The surface covered by this nanobody was a patch of short strands and adjoining loops on a peptidase inhibitor of family I36 from Actinomycetes, possibly one domain of a larger protein. It combined hydrophobic side chains, a glycine-rich loop and several acidic residues.

Target sequence: MASLAIPACASGWLCLWEDANGGGRRLIFQSEGWQSLVPYGFERKTSSWRNNQPCSDAAILGDGAGGVLNLGDCAYGASMGSWDNRAVDVGA

Starting nanobody: QVQLVESGGGLVQAGGSLRLSCAASGFTSDNVLMWWYRQAPGKEREWVAAIYILYGKRWYADSVKGRFTISRDNAKNTVYLQMNSLKPEDTAVYYCNVNIFDSSGLSTQYWGQGTQVTVSA

This is the structural model for those sequences.
């Protein structure tokens, strides 16, 4: 079997994808701060992610109602369970 | 059970300062994100400041940057909001919120009951 492929996400960036397994449109974030996904047309679209920021630099998604998801550092989520298509904000 | 108790609100003149406290109990994890929100009469609740306890990472709304500072007491499960250079538009009920993360990154949120801050012109 060939090695498993993780979707490309440049070092120093947080990547969010519209579809599972790194599929569909991709948004990338490097800036500090809490930001809305609405200007990008990406609110409630995220179905997979890769946090390739420095390993001590957590990334958080928010649902706009006080709920948050910690994406973890140096990690990849191929699918999102109860958070599928839920995030409206991001903090990188 | 998790409890959040805000204190330190009151009446203050414009240009003055207040320090709000949020005493948290019922959990021992540092893998938590704590927020201050505020709600003025007739407006929607808005976030003001946040601290990710484990990493010490802090965020501020643009309307309070340079005036407000969020911090924690290392010996207690208490978060503070130092509010300087207060303006009448800072008048609101201030709420503490905590998000407690599990090992998969999912969170449970809890809210305090709020403390009133009134800034007179």
């Amino acid at each position: 079997m060939a090695s498993l492929a993780i979707p490309a996400c440049a070092s120093g960036w947080l990547c969010l994808w519209e579809d599972a397994n790194g599929g569909g449109r991709r948004l990338i974030f490097q800036s500090e701060g809490w930001q809305s996904l609405v200007p990008y047309g990406f609110e409630r679209k995220t179905s997979s992610w890769r946090n390739n920021q420095p390993c001590s630099d957590a990334a958080i998604l928010g649902d706009g109602a006080g709920g948050v998801l910690n994406l973890g550092d140096c990690a990849y989520g191929a699918s999102m369970g109860s958070w599928d298509n839920r995030a409206v904000d991001v903090g990188a | 059970q998790v409890q959040l108790v805000e204190s330190g609100g009151g009446l203050v003149q414009a240009g003055g300062s207040l320090r709000l406290s949020c005493a948290a109990s019922g959990f021992t994890s540092d893998n938590v994100l704590m927020w201050w929100y505020r709600q003025a009469p007739g407006k929607e609740r808005e976030w003001v400041a946040a601290i990710y306890i484990l990493y010490g990472k802090r965020w501020y709304a643009d309307s309070v940057k340079g005036r407000f500072t969020i911090s924690r007491d290392n010996a207690k499960n208490t978060v503070y909001l130092q509010m300087n250079s207060l303006k009448p538009e800072d008048t609101a009920v201030y709420y503490c919120n905590v998000n407690i993360f599990d090992s998969s990154g999912l969170s449970t949120q809890y809210w305090g009951q709020g403390t009133q801050v009134t800034v007179s012109a």

Numbering is sequential along each chain, not by an antibody scheme. All structures, and all gains, losses and neutral effects, were computed rather than measured. Each trial mutated the template, meaning the best design so far, and was compared with it.

The first trial paired S107A and Q109P in the binder's CDR3. Ser107 lay against the target's Val68 and hydrogen-bonded to its backbone, while Gln109 bonded to the backbone of Ala65 and touched Gly66. Predicted affinity following the pair turned out about the same, and the template stayed. Ala107 still met Val68 and Pro109 grazed Gly66, but both hydrogen bonds were gone, suggesting that they contributed little.

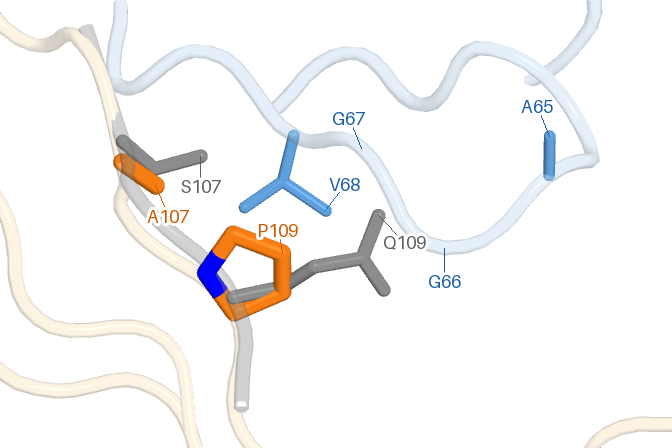
S107A and Q109P beside target Ala65, Gly66, Gly67 and Val68, with old side chains in gray, new ones in orange and target residues in blue. Here and below, any dashes link polar atoms that lie close in one sampled model; the text follows the consensus of the predictions, so the two can differ.

F101N replaced a CDR3 ring that rested on the target's Ile60, Val68 and Asn70. As a result, much of the predicted affinity was lost, and the mutation was dropped. The variant could not be placed reliably on the target. A small, polar amide was probably a poor cover for the isoleucine and valine.

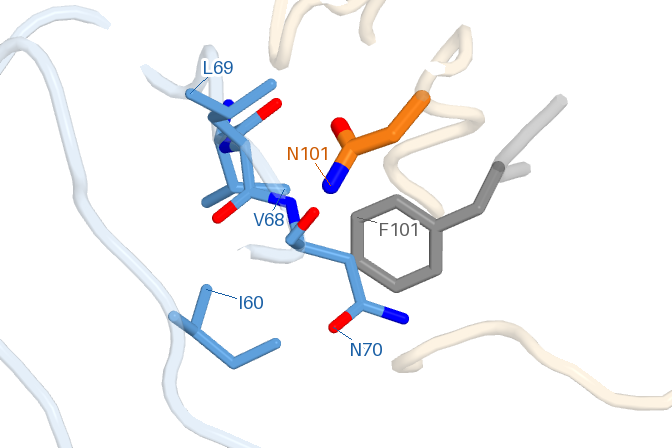
F101N, laid onto the template's pose, with target Ile60, Val68, Leu69 and Asn70.

The next trial combined Y55F in CDR2, where the tyrosine touched the target's Ser56 and Ala58, with F101W at the ring over Ile60, Val68 and Asn70. The computed call was weaker binding than the template, which was retained. With no dependable model of the complex, the lost hydroxyl and the enlarged ring could not be judged separately.

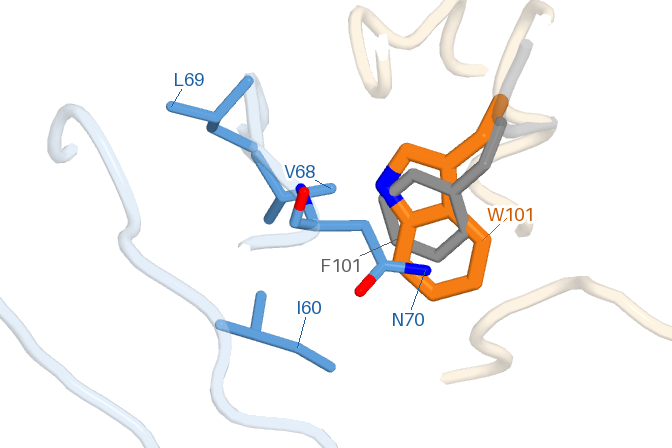
F101W with target Ile60, Val68, Leu69 and Asn70.

K57Y exchanged a CDR2 lysine that formed a salt bridge with the target's Asp57 and a hydrogen bond to the backbone of Ala92. Put simply, the binder was predicted to stick about as before, so Lys57 stayed. The tyrosine hydrogen-bonded to the target's Asp57 and the backbone of Ser56. Neutral polar contacts could apparently stand in for the charge pair.

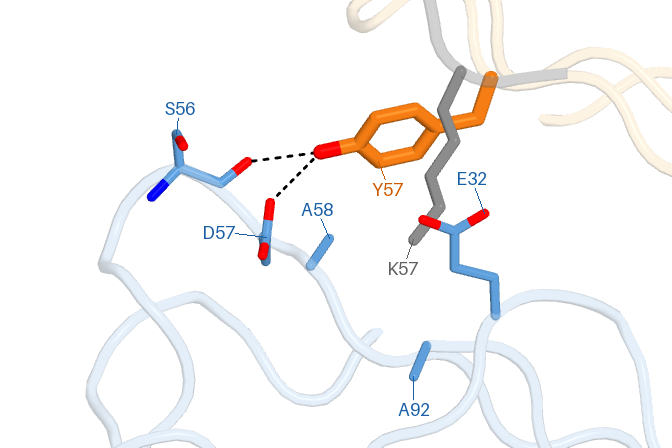
K57Y with target Glu32, Ser56, Asp57, Ala58 and Ala92.

N99L altered a CDR3 asparagine that hydrogen-bonded to the backbone of the target's Gly66 and leaned on Val68. Modelled affinity turned out far lower, and Asn99 was kept. No trustworthy pose emerged. Leucine is close to asparagine in size but its side chain cannot hydrogen-bond, so it may have left the target's backbone without a polar partner.

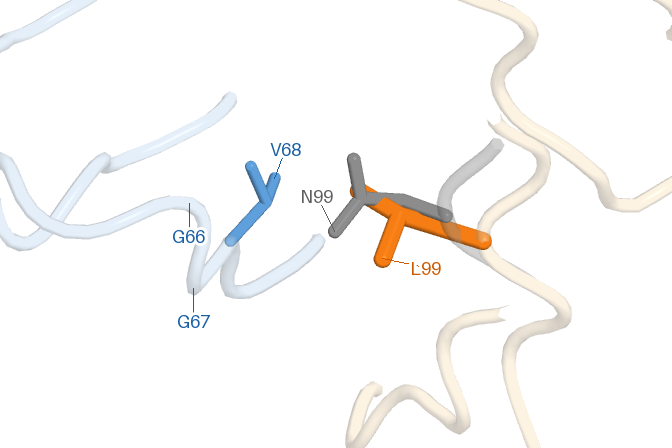
N99L with target Gly66, Gly67 and Val68.

W35E and G105Q came together. Trp35, in CDR1, contacted the target's Trp34, and Gly105, in CDR3, made a backbone-to-backbone hydrogen bond with Asn70. Predicted affinity was neither clearly gained nor lost, and the template stood. Glu35 found no stable partner, whereas Gln105 kept the backbone bond and added another hydrogen bond and close contact with Asn70. The binder's Asn31 and Tyr55 gained bonds to the target's Asn70 and Asp73 respectively, while Tyr52 left Ile60 and Gln109 stopped resting on Gly66. Gains and losses may have cancelled.

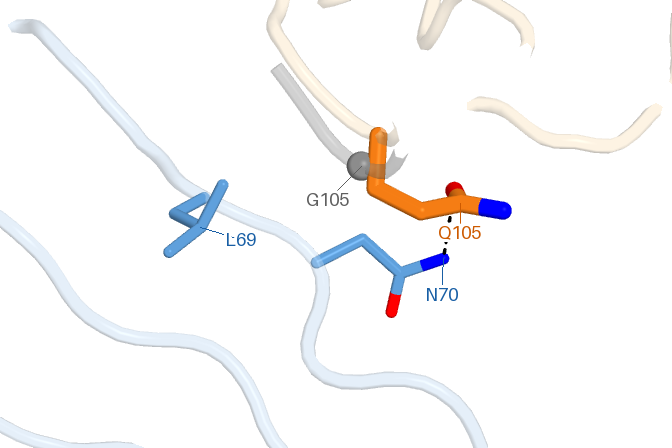
G105Q with target Leu69 and Asn70.

Another trial joined L33T with Y52A. Leu33, in CDR1, touched the target's Val68, while Tyr52, in CDR2, lay across Ile60 and Asn70 and hydrogen-bonded to the latter. The prediction was much weaker binding, and neither mutation was kept. The binder's position became uncertain. Shrinking both side chains probably uncovered the hydrophobic patch, though the share of each was unknown.

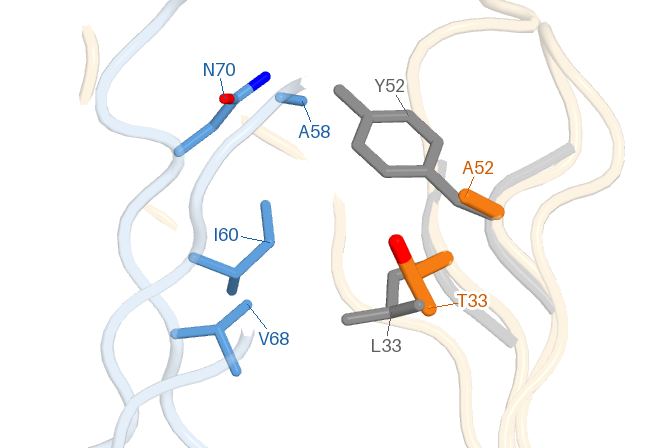
L33T and Y52A, laid onto the template's pose, with target Ala58, Ile60, Val68 and Asn70.

F101L put an aliphatic side chain in place of the binder's ring on the target's Ile60, Val68 and Asn70. The variant was expected to stick far less tightly and was set aside. It too lacked a reliable pose. Hydrophobicity alone seemed insufficient here, and the size and flat shape of phenylalanine probably mattered.

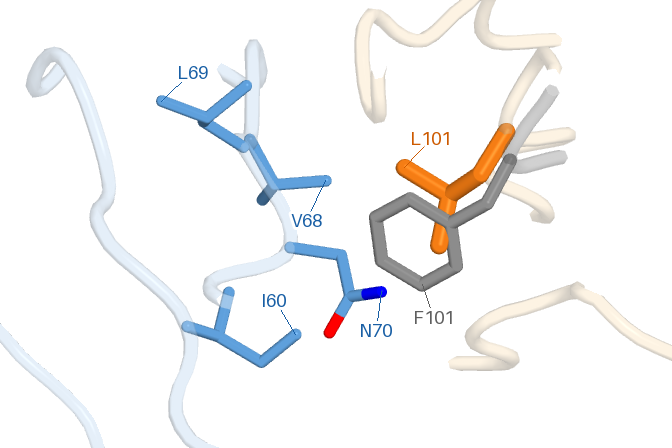
F101L with target Ile60, Val68, Leu69 and Asn70.

L33F enlarged the CDR1 leucine whose contact was with the target's Val68. Predicted affinity turned out far higher, and this design became the template. Phe33 reached Trp34 and Ile60 as well as Val68. The binder's Trp35 also settled against Gly66 and Val68, hydrogen-bonding to the Gly66 backbone, although Lys57 lost its salt bridge with the target's Asp57. The ring probably filled space that leucine had left open, joining the target's hydrophobic residues into one covered patch.

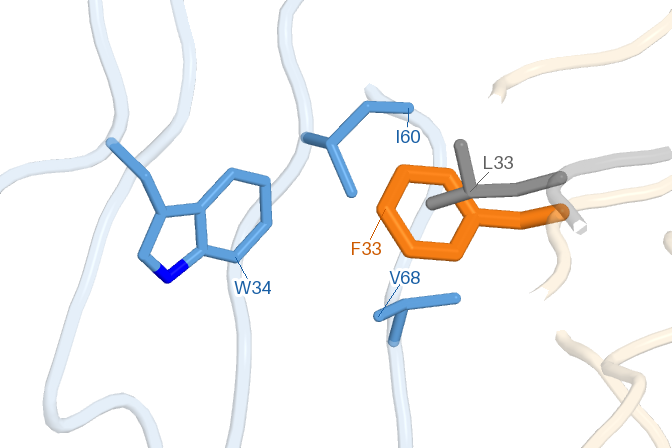
L33F with target Trp34, Ile60 and Val68.

Y55K and G56N changed neighbours in CDR2. In this template Tyr55 touched the target's Ala58, and Gly56 had no lasting contact. With the pair, predicted affinity was gained, and both were carried forward. Lys55 kept the Ala58 contact, hydrogen-bonded to the backbones of the target's Cys55 and Asp57, and formed a salt bridge with Asp73. The binder's Phe101 also picked up contact with Ile60, while Asn56 stayed clear of the target. A flexible, positive side chain plausibly suited this acidic edge, but neither mutation was tested alone.

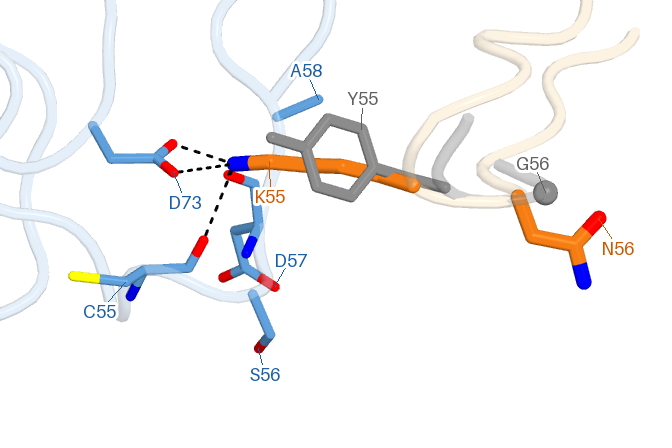
Y55K and G56N with target Cys55, Ser56, Asp57, Ala58 and Asp73.

M34Y changed a CDR1 methionine that had no steady contact with the target. The computed call was improved binding, and the mutation entered the template. Tyr34 made no steady contact either, but the binder's Lys57 gained a salt bridge with the target's Glu32 and contact with Ala58. This position usually faces into a nanobody's core, so a shift in the loops was possible, though the contacts did not explain how the gain arose.

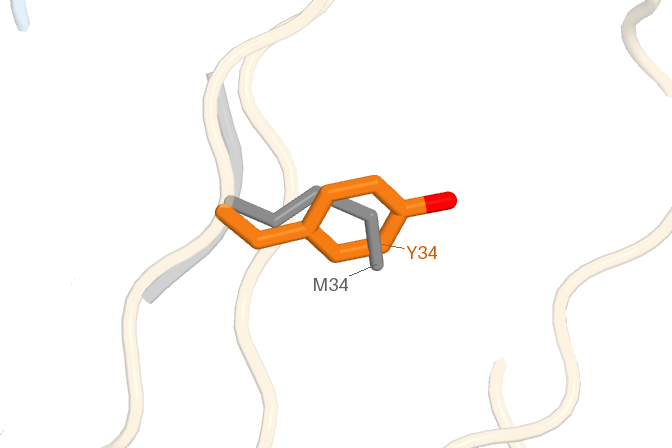
M34Y, with no target residue close enough to be drawn.

F33D put an acid in place of the binder's ring spanning the target's Trp34, Ile60 and Val68. In the prediction, the binder held on far less tightly, so Phe33 stayed. No convincing bound arrangement was found. Aspartate would both remove the nonpolar cover and bring a charge onto a greasy surface, a likely double cost.

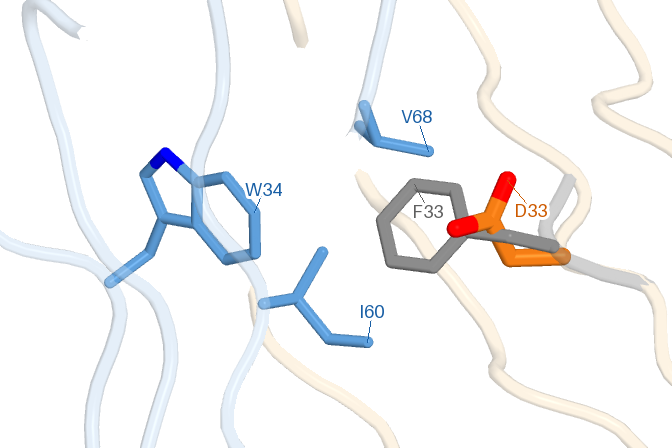
F33D, laid onto the template's pose, with target Trp34, Ile60 and Val68.

F101W was then tried alone, at a stage when the binder's Phe101 contacted the target's Ile60, Val68, Leu69 and Asn70. Modelled affinity turned out far lower, and the template was unchanged. Tryptophan kept those partners and even hydrogen-bonded to the Val68 backbone. However, the binder's Tyr52 no longer lay against Asn70, and Lys55 lost its bonds to the backbones of the target's Cys55 and Asp57. The larger ring may have pushed CDR2 out of position.

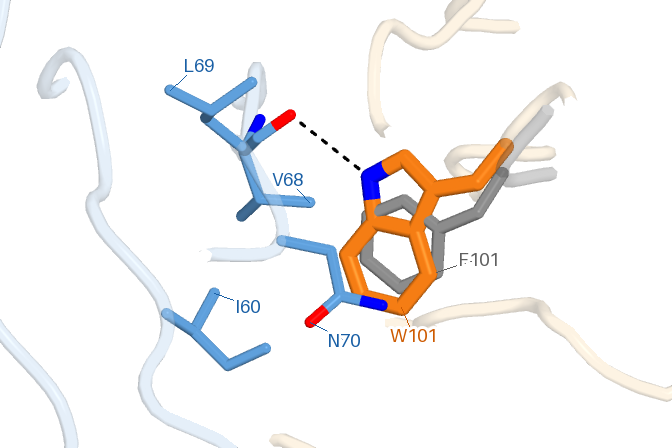
F101W as a single mutation, with target Ile60, Val68, Leu69 and Asn70.

G105A added a methyl group to the CDR3 glycine whose backbone bonded to that of the target's Asn70. Much of the predicted affinity was lost as a result, and Gly105 was retained. Ala105 preserved the bond and nestled against Asn70. Farther away, the binder's Lys55 lost its bonds to the Cys55 and Asp57 backbones, and Lys57 traded its salt bridge with Glu32 for a bond to the Ala92 backbone. A small shift of the whole binder might account for this. Simple lack of room was doubtful, since glutamine had been tolerated here alongside W35E in the starting design.

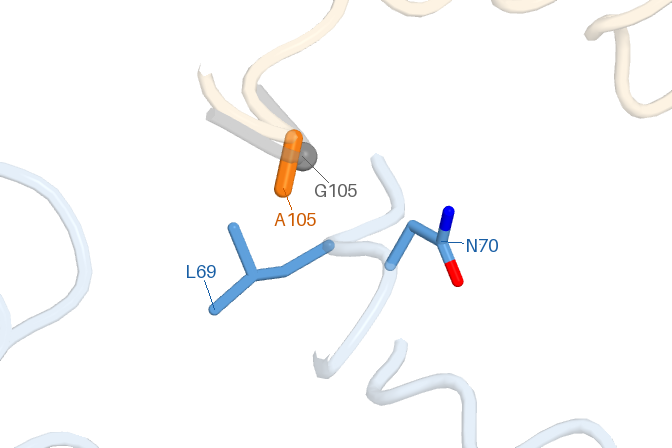
G105A with target Leu69 and Asn70.

S107A and Q109P were revisited on the current template, where Ser107 bonded to the backbone of the target's Val68 and Gln109 lay along Gly66 and Gly67. The computed call was essentially unchanged binding, and the pair was not adopted. Ala107 only brushed Val68, while Pro109 kept the glycine contacts. The binder's Asn97 and Trp111 both reached Gly66, Asn97 with a hydrogen bond to its backbone. This end of CDR3 again appeared forgiving, perhaps because nearby residues could compensate.

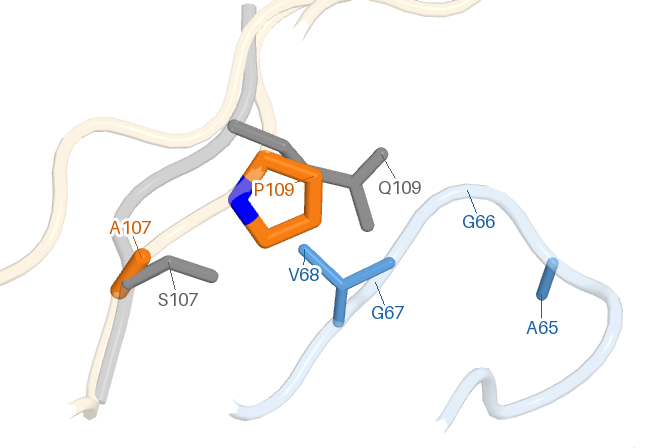
S107A and Q109P on the later template, with target Ala65, Gly66, Gly67 and Val68.

F33M substituted a flexible hydrophobic chain for the binder's ring on the target's Trp34, Ile60 and Val68. The variant was predicted to stick less tightly and was not kept. Met33 reached Trp34 and Ile60 but missed Val68. The binder's Trp35 and Tyr37 lost their hydrogen bonds to the target's Gly66 backbone, and Trp35 no longer rested on that residue. A broad, rigid ring seemed better able to span the patch and keep its neighbours seated.

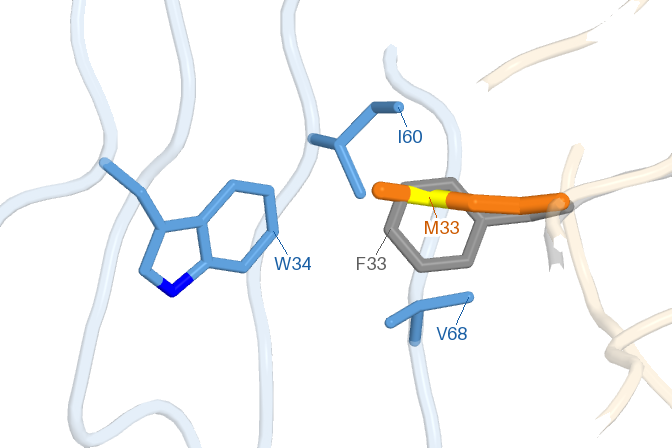
F33M with target Trp34, Ile60 and Val68.

F33V and F101A reduced both binder rings that shared the target's Ile60 and Val68, with Phe33 also touching Trp34 and Phe101 touching Leu69 and Asn70. Expected affinity turned out far lower, and the template stayed. The complex could not be modelled with confidence. Losing so much nonpolar surface was the likely cause, though the two effects could not be separated.

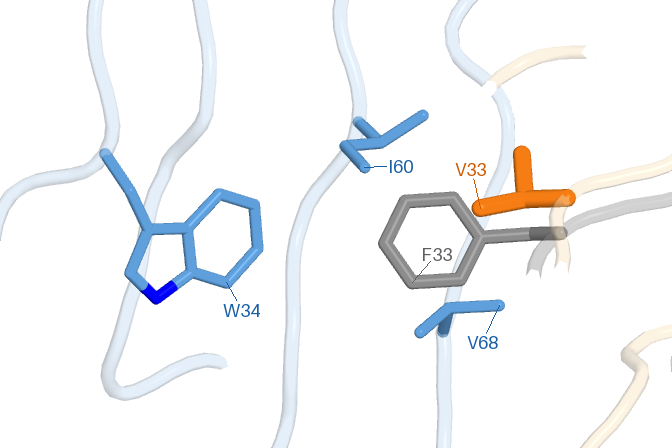
F33V with target Trp34, Ile60 and Val68.

The best design overall carried L33F, M34Y, Y55K and G56N. It was predicted to bind far better than the starting nanobody, and its interface was modelled with confidence.

Final sequence: QVQLVESGGGLVQAGGSLRLSCAASGFTSDNVFYWWYRQAPGKEREWVAAIYILKNKRWYADSVKGRFTISRDNAKNTVYLQMNSLKPEDTAVYYCNVNIFDSSGLSTQYWGQGTQVTVSA

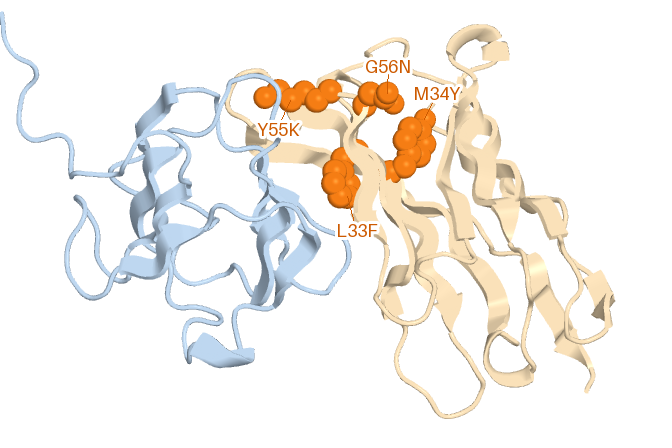
The whole final complex, with the target in pale blue, the binder in pale orange and side chains that differ from the start as orange spheres.

The predictions favored, above all, phenylalanine at binder positions 33 and 101, together covering the target's Trp34, Ile60, Val68, Leu69 and Asn70. Aliphatic or polar replacements fared worse at both, as did the bulkier tryptophan at 101. Around this centre, the binder's Tyr52 met Ile60 and Asn70, and Trp35, Trp47 and Trp59 gathered at the target's Trp34, although none of these was tested alone.

The target's backbone at Gly66 and Val68 appeared to want hydrogen-bonding partners, with asparagine clearly preferred to leucine at binder position 99. At the acidic edge formed by Glu32, Asp57 and Asp73, the predictions favored Lys55 together with Asn56, and accepted lysine or, in the starting design, tyrosine at 57. Tyr34 helped from outside the interface, while binder positions 107 and 109 offered room for variation. The changes to avoid were shrinking either phenylalanine, placing an acid on the hydrophobic patch, and using alanine in place of Gly105, where a new local contact came with the loss of polar contacts in CDR2.